The target here is a bacterial site-specific integrase, possibly just one domain of it; enzymes of this family cut and rejoin DNA at defined sequences. Structures and outcomes below are all computed, and nothing about binding has been measured.

Target sequence: MLDSFAEYLRFQNRSPATVKGYCADLIAFAAWFEQSNGDELTPQRLTPTDVREYRQFLLQRGAKPATINRHLAAIRAWIAWARANGLTDYNPTNGVKDVEQQKLAPQWLDKRQQAALLKELERDLAAARTEAAKRQAVRD

The binder's site on it has three parts. One is a helical face running from T18 to A73, with R14, S15 and K64 in loops beside it, rich in polar and basic groups. The second is a loop from Q101 to L109, carrying K103 and W108. The third is a helical stretch from Q113 to R129, where L117, L118, L121 and L125 give a greasy surface edged with charge.

The binder is an 89-residue helical minibinder. Its helix 2 covers the first part, while helices 3 and 4 cover the other two.

Starting binder: SEEEEELEEAEELLEDLKEYMSEDELRDVAFYLEEYGISEEEFMEFIIAFLSALKRVFGDGLSPKKAVEAFLYYFNYFLEFIERMRAAQ

Predicted structure:
């Protein structure tokens, strides 16, 4: 059940926000599964086809690739829990790939602005990482 | 101090961005920060760098919605940057 799954995630040192988020994403998946299949979601009933159909369902509703892949990660974690607890020996998420992310800039952000922003960002991030490395080396 | 003011401005920017982000966008950012093992300090470094870059390129001229769109686009770059820096060490 979700309480046992949440405890499993806490045992793996996942943050409270991540535990809450995974559970929320799994609740959404369970609702979809029940509506689509007429049965309550259990680890033993889940197939790779169901996972791919849910991925397609989210795509068709206009969810962004990052969001879809977060939902898939929640399902993978839930199946890992089920396998660790002996509820199934099958992994229906094997071979189900994430949606490819196309990282397109907003259309209003022209190429000169993109390059200028990137240049400034790279410079400041590199400087910050150098300072962090110096502080760590001093403490070591 | 200048560092204290910079941090305060970055925290304000972050709160403004959170106000205009959708629930899914907020959850995606939180999820990927944890998946990439990004510390609060590393993330604030990105916010500070992003604020500085916005000021240099746009001055005060972006609407909150555009700022969110730019933030999400460059957040992906930040994740890739962190991976590259860790691989180089």
């Amino acid at each position: 059940m979700l309480d046992s799954f949440a405890e499993y995630l806490r045992f793996q040192n996942r943050s409270p926000a991540t535990v809450k988020g995974y559970c929320a994403d799994l609740i959404a998946f369970a609702a979809w599964f029940e509506q689509s299949n007429g049965d309550e979601l259990t680890p033993q009933r889940l197939t790779p086809t169901d996972v791919r159909e849910y991925r397609q369902f989210l795509l068709q509703r206009g969810a962004k690739p990052a969001t879809i892949n977060r939902h898939l990660a929640a399902i993978r974690a839930w199946i890992a829990w089920a396998r660790a607890n002996g509820l199934t020996d099958y992994n229906p998420t094997n071979g189900v790939k994430d949606v490819e992310q196309q990282k397109l800039a907003p259309q209003w952000l022209d190429k000169r602005q993109q390059a200028a922003l990137l240049k400034e960002l790279e410079r400041d991030l590199a400087a910050a990482r150098t300072e962090a490395a110096k502080r760590q080396a001093v403490r070591d | 101090s200048e560092e204290e003011e910079e941090l305060e401005e970055a925290e304000e920017l972050l709160e403004d961005l959170k106000e205009y982000m959708s629930e899914d966008e907020l959850r995606d950012v939180a999820f990927y920060l944890e998946e990439y093992g990004i510390s609060e300090e590393e993330f604030m470094e990105f916010i500070i760098a992003f604020l500085s870059a916005l000021k240099r390129v746009f001055g005060d001229g972006l609407s909150p919605k555009k700022a969110v769109e730019a933030f999400l686009y460059y957040f992906n770059y930040f994740l890739e940057f962190i991976e590259r820096m860790r691989a180089a060490q």

This is the first baseline. Each round tests mutations on the current baseline, which changes only when a variant is predicted to do better.

## Round 1: F31D + Y32P

Affinity flag for F31D + Y32P: predicted down, by a large margin. Both positions are on binder helix 2. In the baseline, F31 packs on the target's Y22, R70 and A73, and Y32 packs on A66 and hydrogen-bonds to its backbone. D31 keeps only a salt bridge with R70, and P32 has no steady contact. Probably one new charge pair can't replace two aromatic side chains, though the round doesn't separate them. The baseline stays.

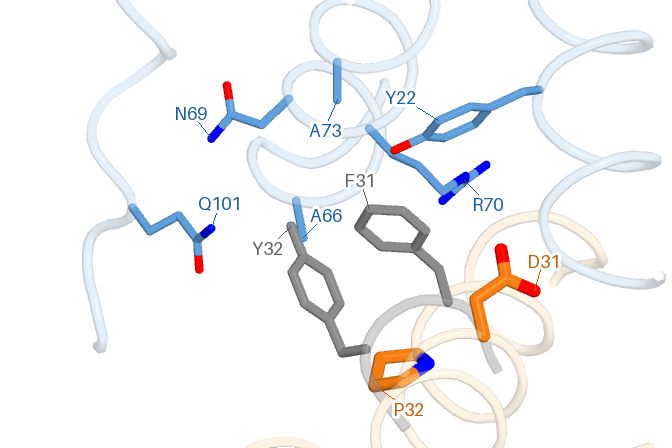
Close-up of F31D and Y32P, old side chains gray and new ones orange, with target residues including Y22, A66, R70 and A73 in blue. In every panel, a dashed line is a polar contact in that particular model; the discussion ignores those that don't recur across predictions.

## Round 2: D28Y + E34W

For variant D28Y + E34W, predicted target affinity versus the baseline is far lower. The binder's D28 starts with a salt bridge to the target's R70 and a hydrogen bond to T67; E34 pairs with R14 and hydrogen-bonds to S15 and T18. Y28 packs on N69 instead, and W34 on Q12 and A77. The likely problem is that bulky aromatics give up the negative charge that suits R14 and R70. The baseline stays.

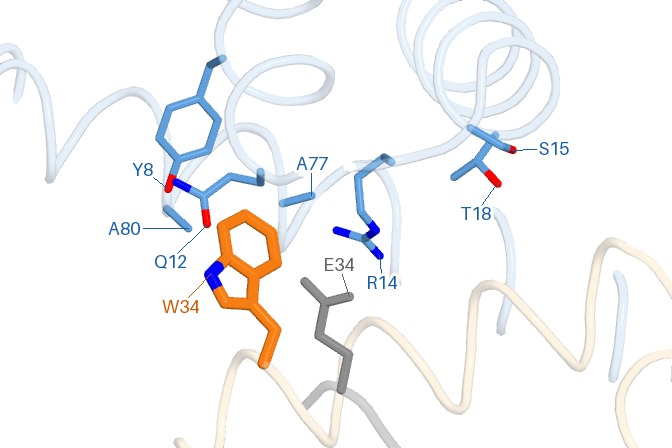
Close-up of E34W, with target residues including Q12, R14, S15, T18 and A77.

## Round 3: E25G + Y73F

Given E25G + Y73F, the variant is expected to roughly equal the baseline in binding the target. G25, on binder helix 2, loses a salt bridge with the target's K64. On helix 4, F73 still packs on L104, A105 and P106, and now touches K103 and Q114 too. My inference is that the ring matters more than the hydroxyl at 73, but with two mutations a small gain could be hiding a small loss. The baseline stays.

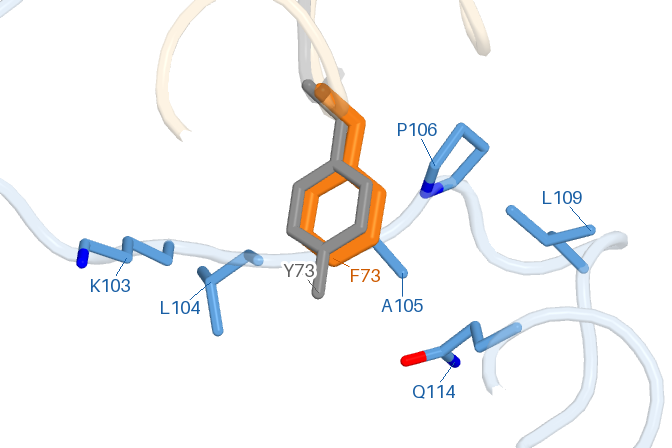
Close-up of Y73F against the target's K103, L104, A105, P106, L109 and Q114.

## Round 4: R27F

Under R27F, the predicted affinity of this binder hardly moves. R27 sits on helix 2, where it forms a salt bridge with the target's D25, hydrogen-bonds to the backbone of G21 and packs on R70, a like charge. F27 drops the polar contacts and packs on T18, G21 and R70. Presumably the new packing makes up for the lost charge pair. The baseline stays.

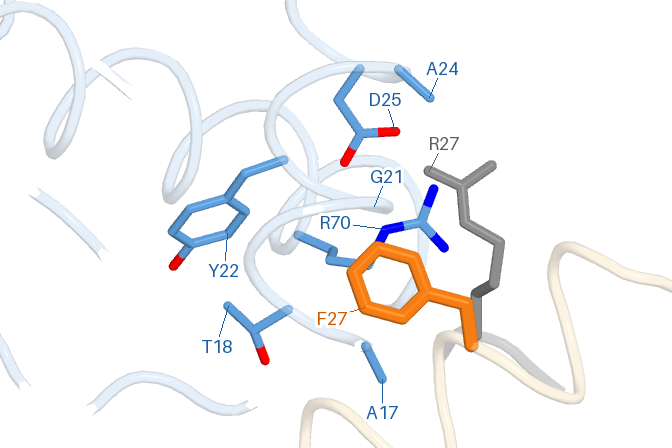
Close-up of R27F, with the target's T18, G21, D25 and R70 among the residues drawn.

## Round 5: M85K

Introducing M85K into the binder roughly keeps its predicted affinity for the target. M85 is near the end of helix 4 and packs on the target's R129. K85 still packs there, but now brings a positive charge up to another one, and the binder's E45 loses its own salt bridge with R129. You might expect that to cost something; the contacts don't explain why it doesn't. The baseline stays.

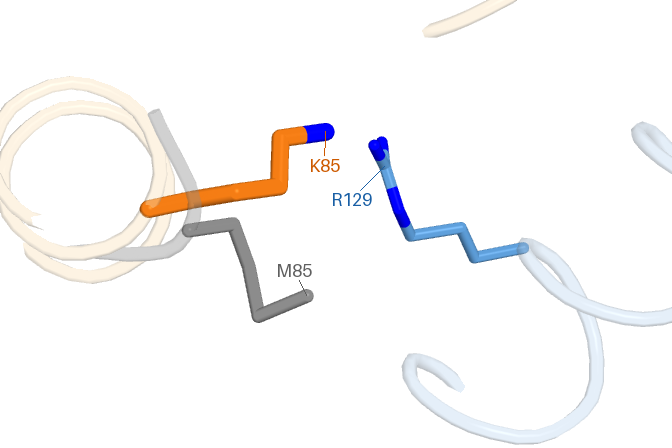
Close-up of M85K beside the target's R129.

## Round 6: F50I + Y77E

Affinity flag for F50I + Y77E: predicted flat. On helix 3, position 50 only grazes the target's L121, as phenylalanine or as isoleucine. On helix 4, Y77 packs on L118, L121 and E122 and hydrogen-bonds to E122; E77 keeps just the L118 packing and sits near E122 with the same charge. The binder's R84 picks up a salt bridge with E122, which may offset part of that. The baseline stays.

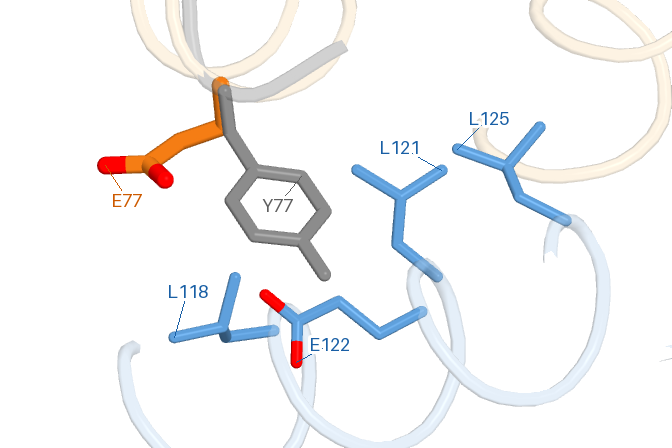
Close-up of Y77E, with the target's L118, L121, E122 and L125.

## Round 7: F46N

For variant F46N, predicted target affinity versus the baseline is lower, and plainly so. F46 is on helix 3 and packs on the target's L121. N46 makes no steady contact, and the salt bridges from the binder's E42 and E45 to R129 disappear as well. A small polar side chain is likely a poor match for this leucine-rich surface. The baseline stays.

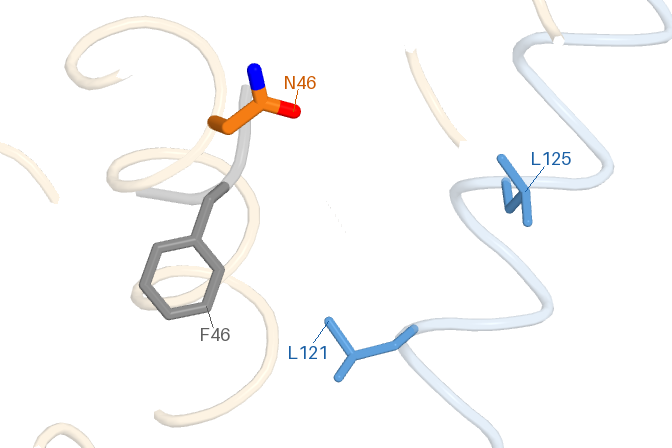
Close-up of F46N near the target's L121 and L125.

## Round 8: E35G + K66R

Given E35G + K66R, the variant is expected to fall far short of the baseline in binding the target. In the baseline, E35 on helix 2 forms a salt bridge with the target's R14, and K66 on helix 4 packs on W108. The model can't settle on a reliable bound arrangement for the variant, so there are no new contacts to compare. Losing the negative charge opposite R14 may contribute, but the pair can't be untangled here. The baseline stays.

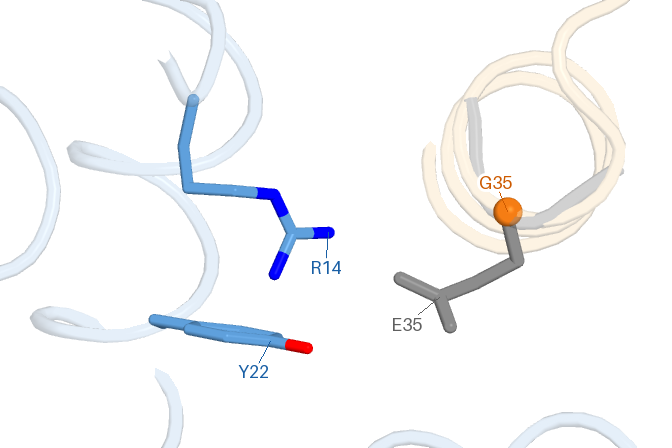
Close-up of E35G, with the variant laid onto the earlier design's pose and the target's R14 and Y22 drawn.

## Round 9: D28L + E34Q

Under D28L + E34Q, the predicted affinity of this binder moves sharply downward. These are the two helix 2 positions from round 2, with different replacements. L28 still packs on the target's A66 and R70 but has no salt bridge or hydrogen bond. Q34 is close in size to glutamate, yet makes only light contact with R14, S15 and T18. Again, missing negative charge is the likely common thread, with the two shares unresolved. The baseline stays.

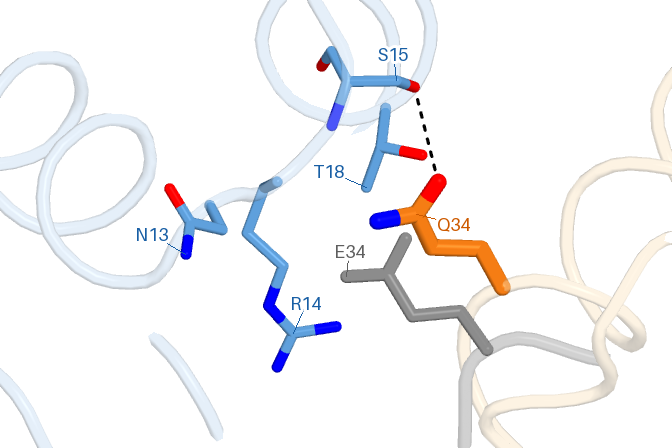
Close-up of E34Q, with the target's N13, R14, S15 and T18.

## Round 10: V57N + F81W

Introducing V57N + F81W into the binder raises its predicted affinity for the target. On helix 3, V57 packs on the target's Q113, A116 and L117; N57 keeps only L117 but adds a hydrogen bond to E120. On helix 4, F81 packs on L125 and R129, and W81 holds both while reaching E122. The larger aromatic surface plausibly helps, but nothing here tells us which mutation does the work. Several salt bridges shift too: E42 and E45 lose R129, while R84 gains E122. Both mutations carry forward as the new baseline.

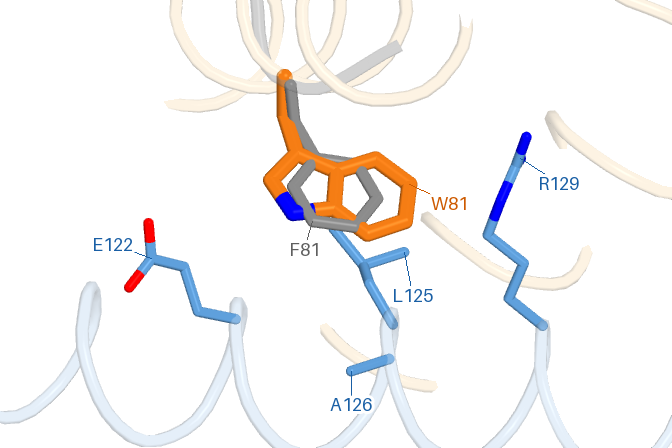
Close-up of F81W, with the target's E122, L125, A126 and R129.

## Round 11: A53V

Affinity flag for A53V: predicted flat. A53 is on helix 3 and packs on the target's L117. V53 is larger and also touches E120 and L121. Meanwhile the binder's R56 loses its packing on E120, and F58 loses L109 and Q113, so the gains and losses may simply cancel. The baseline from round 10 stays.

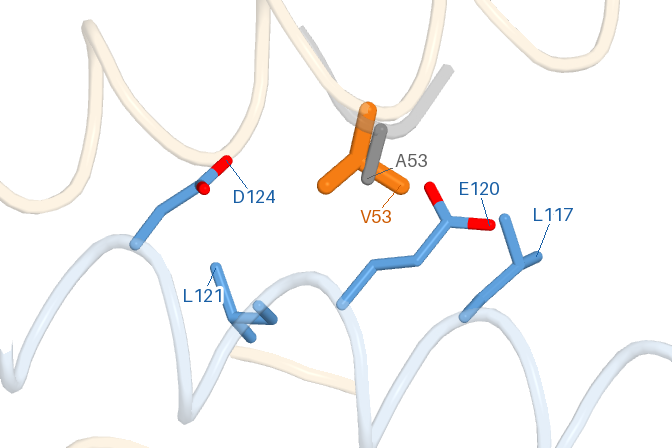
Close-up of A53V, with the target's L117, E120, L121 and D124.

## Round 12: N76Q

For variant N76Q, predicted target affinity versus the baseline is higher. N76 is on helix 4 and only brushes the target's Q101. Q76 is one carbon longer and packs on K103, where the binder's Y77 now packs too; E45 also regains its salt bridge with R129. The extra length is the likely reason, and this time there is only one mutation to credit. N76Q joins V57N and F81W in the new baseline.

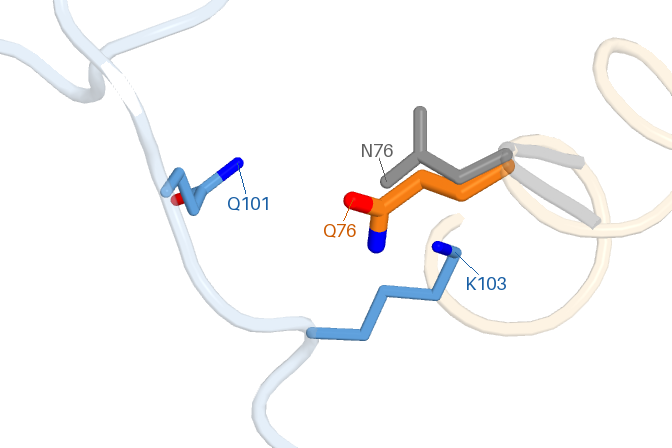
Close-up of N76Q, with the target's Q101 and K103.

## Round 13: F31L

Given F31L, the variant is expected to fall far short of the baseline in binding the target. L31 still packs on the target's Y22 and R70 but loses A73. Nearby, Y32 loses its contacts with A66, and D24 loses its backbone hydrogen bond to R70. So being greasy isn't enough at 31; leucine is probably too small, and it lacks the aromatic ring. The baseline stays.

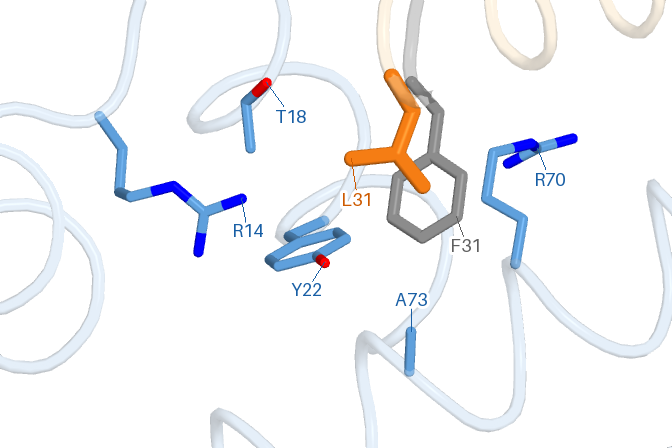
Close-up of F31L, with the target's Y22, R70 and A73 among the residues drawn.

## Round 14: R27F

Under R27F, now tried on the newer baseline, the predicted affinity again hardly moves. R27 still has its salt bridge with the target's D25, and F27 again trades it for packing on T18, G21 and R70. The same balance of packing against charge likely applies. The baseline stays.

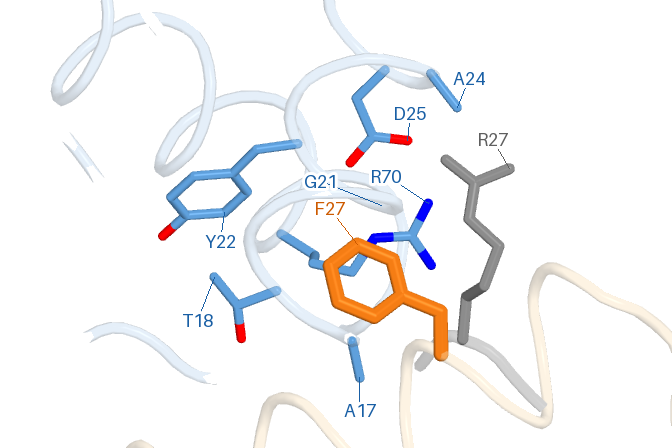
Close-up of R27F on the newer baseline, with the target's T18, G21, D25 and R70 among the residues drawn.

## Round 15: R27F + M85E

Introducing R27F + M85E into the binder roughly keeps its predicted affinity for the target. F27 packs on A17, T18, G21, Y22 and R70 of the target. M85 has no steady contact in this baseline, and E85 only grazes R129, so its opposite charge probably sits too loosely to add much. The baseline stays.

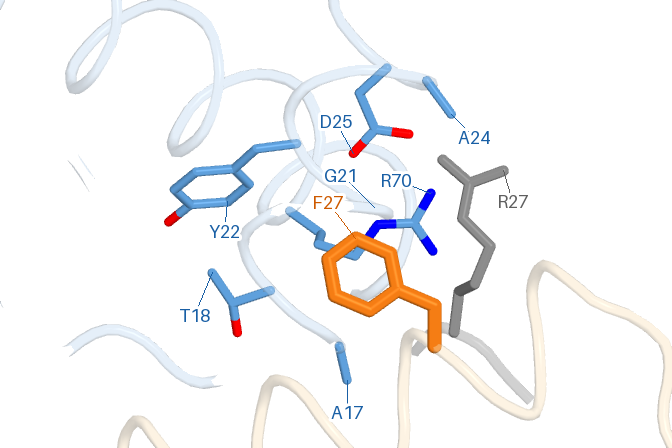
Close-up of R27F from the R27F + M85E variant, with the target's A17, T18, G21, Y22 and R70 among the residues drawn.

## Round 16: A53V + P64I

Affinity flag for A53V + P64I: predicted flat. V53 again adds the target's E120 and L121 to its L117 packing. Position 64, on helix 4, has no steady target contact with either residue. The binder's E42 gains a salt bridge with R129 as E45 loses one, which looks like an even swap. The baseline stays.

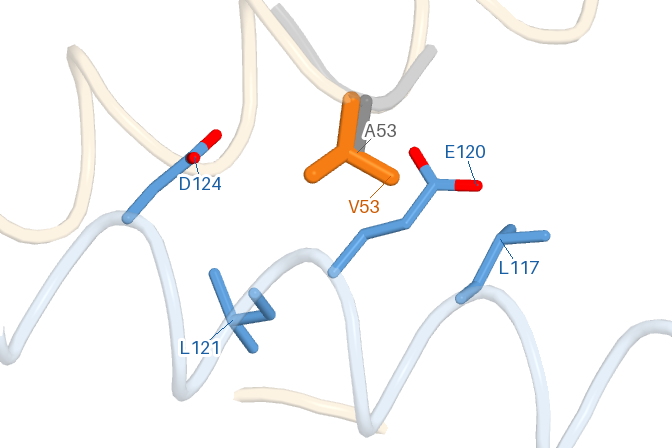
Close-up of A53V from the A53V + P64I variant, with the target's L117, E120, L121 and D124.

## Round 17: K66Q

For variant K66Q, predicted target affinity versus the baseline is similar. K66 packs on the target's W108, and so does Q66. The positive charge seems dispensable here, presumably because the contact is packing rather than a charge pair. The baseline stays.

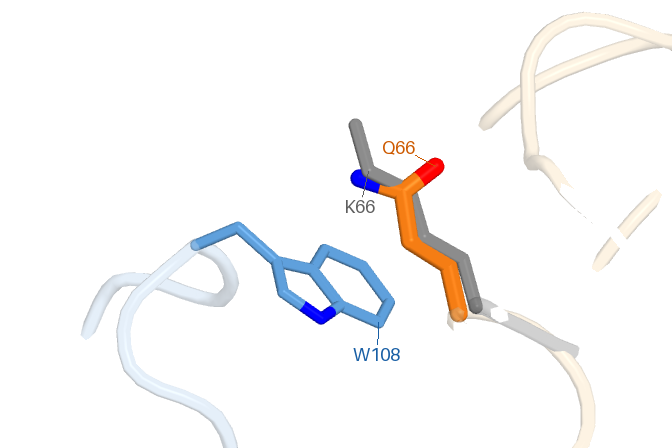
Close-up of K66Q against the target's W108.

## Round 18: E25D + Y77F

Given E25D + Y77F, the variant is expected to roughly equal the baseline in binding the target. D25 keeps the salt bridge with the target's K64, and F77 keeps the packing on K103 and L118. With charge and ring both preserved, little change makes sense. The baseline stays.

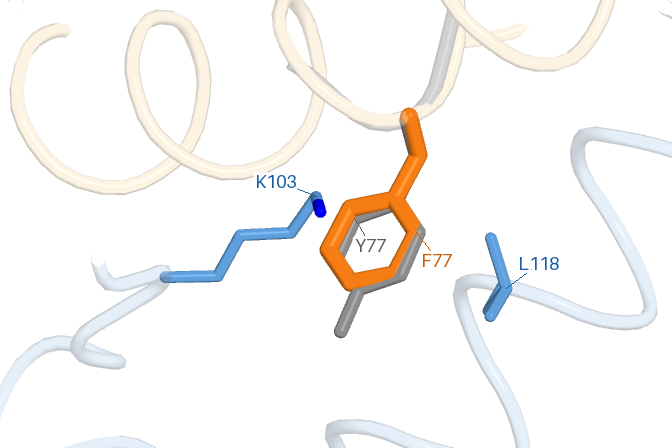
Close-up of Y77F, with the target's K103 and L118.

## Where it ends up

The best design by prediction is the round 12 variant, which is the starting binder plus V57N, F81W and N76Q.

Final binder: SEEEEELEEAEELLEDLKEYMSEDELRDVAFYLEEYGISEEEFMEFIIAFLSALKRNFGDGLSPKKAVEAFLYYFQYFLEWIERMRAAQ

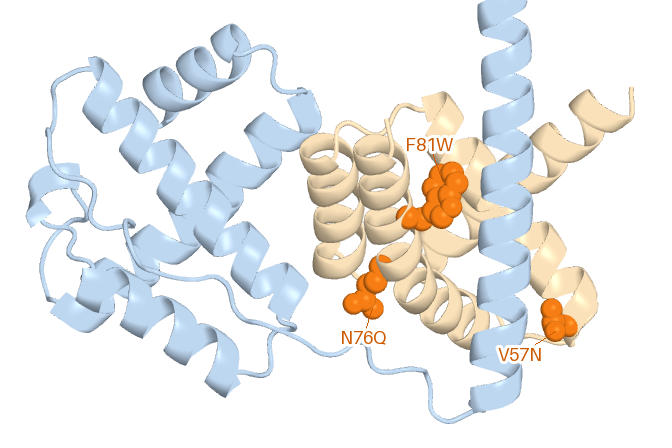
The whole final complex, target pale blue and binder pale orange, with the side chains that differ from the start as orange spheres.

## What this target wants from a binder

Against the helical face around R14 and R70, the predictions favor a phenylalanine at binder position 31, since both aspartate (tested alongside Y32P) and leucine (tested alone) do far worse. They also favor keeping D28 and E34 acidic. Both replacement pairs there fail badly, but the two positions always change together, so their separate weights are unknown. E35 faces R14 too and is worth keeping, with the caution that its only test also changes K66. Position 27 is forgiving: arginine and phenylalanine come out about even.

Against the leucine-rich helix, keep F46 greasy and avoid a small polar residue there. A broad aromatic at 81 looks good next to L125 and R129, but W81 arrives with N57, so neither gets sole credit. Extra bulk at 53 isn't predicted to help.

Along the loop, a side chain at 76 long enough to pack on K103 is the clearest single gain. Position 73 seems content with either tyrosine or phenylalanine against L104 to P106, and 66 needs only something that packs on W108, with glutamine serving as well as lysine. Positions 25, 77 and 85 tolerate the changes tried, so they look like poor places to hunt for large gains.

In short, the predictions favor acids facing R14 and R70, a full aromatic ring at 31, and greasy contacts over the leucines. What they warn against most is swapping out several helix 2 contacts at once.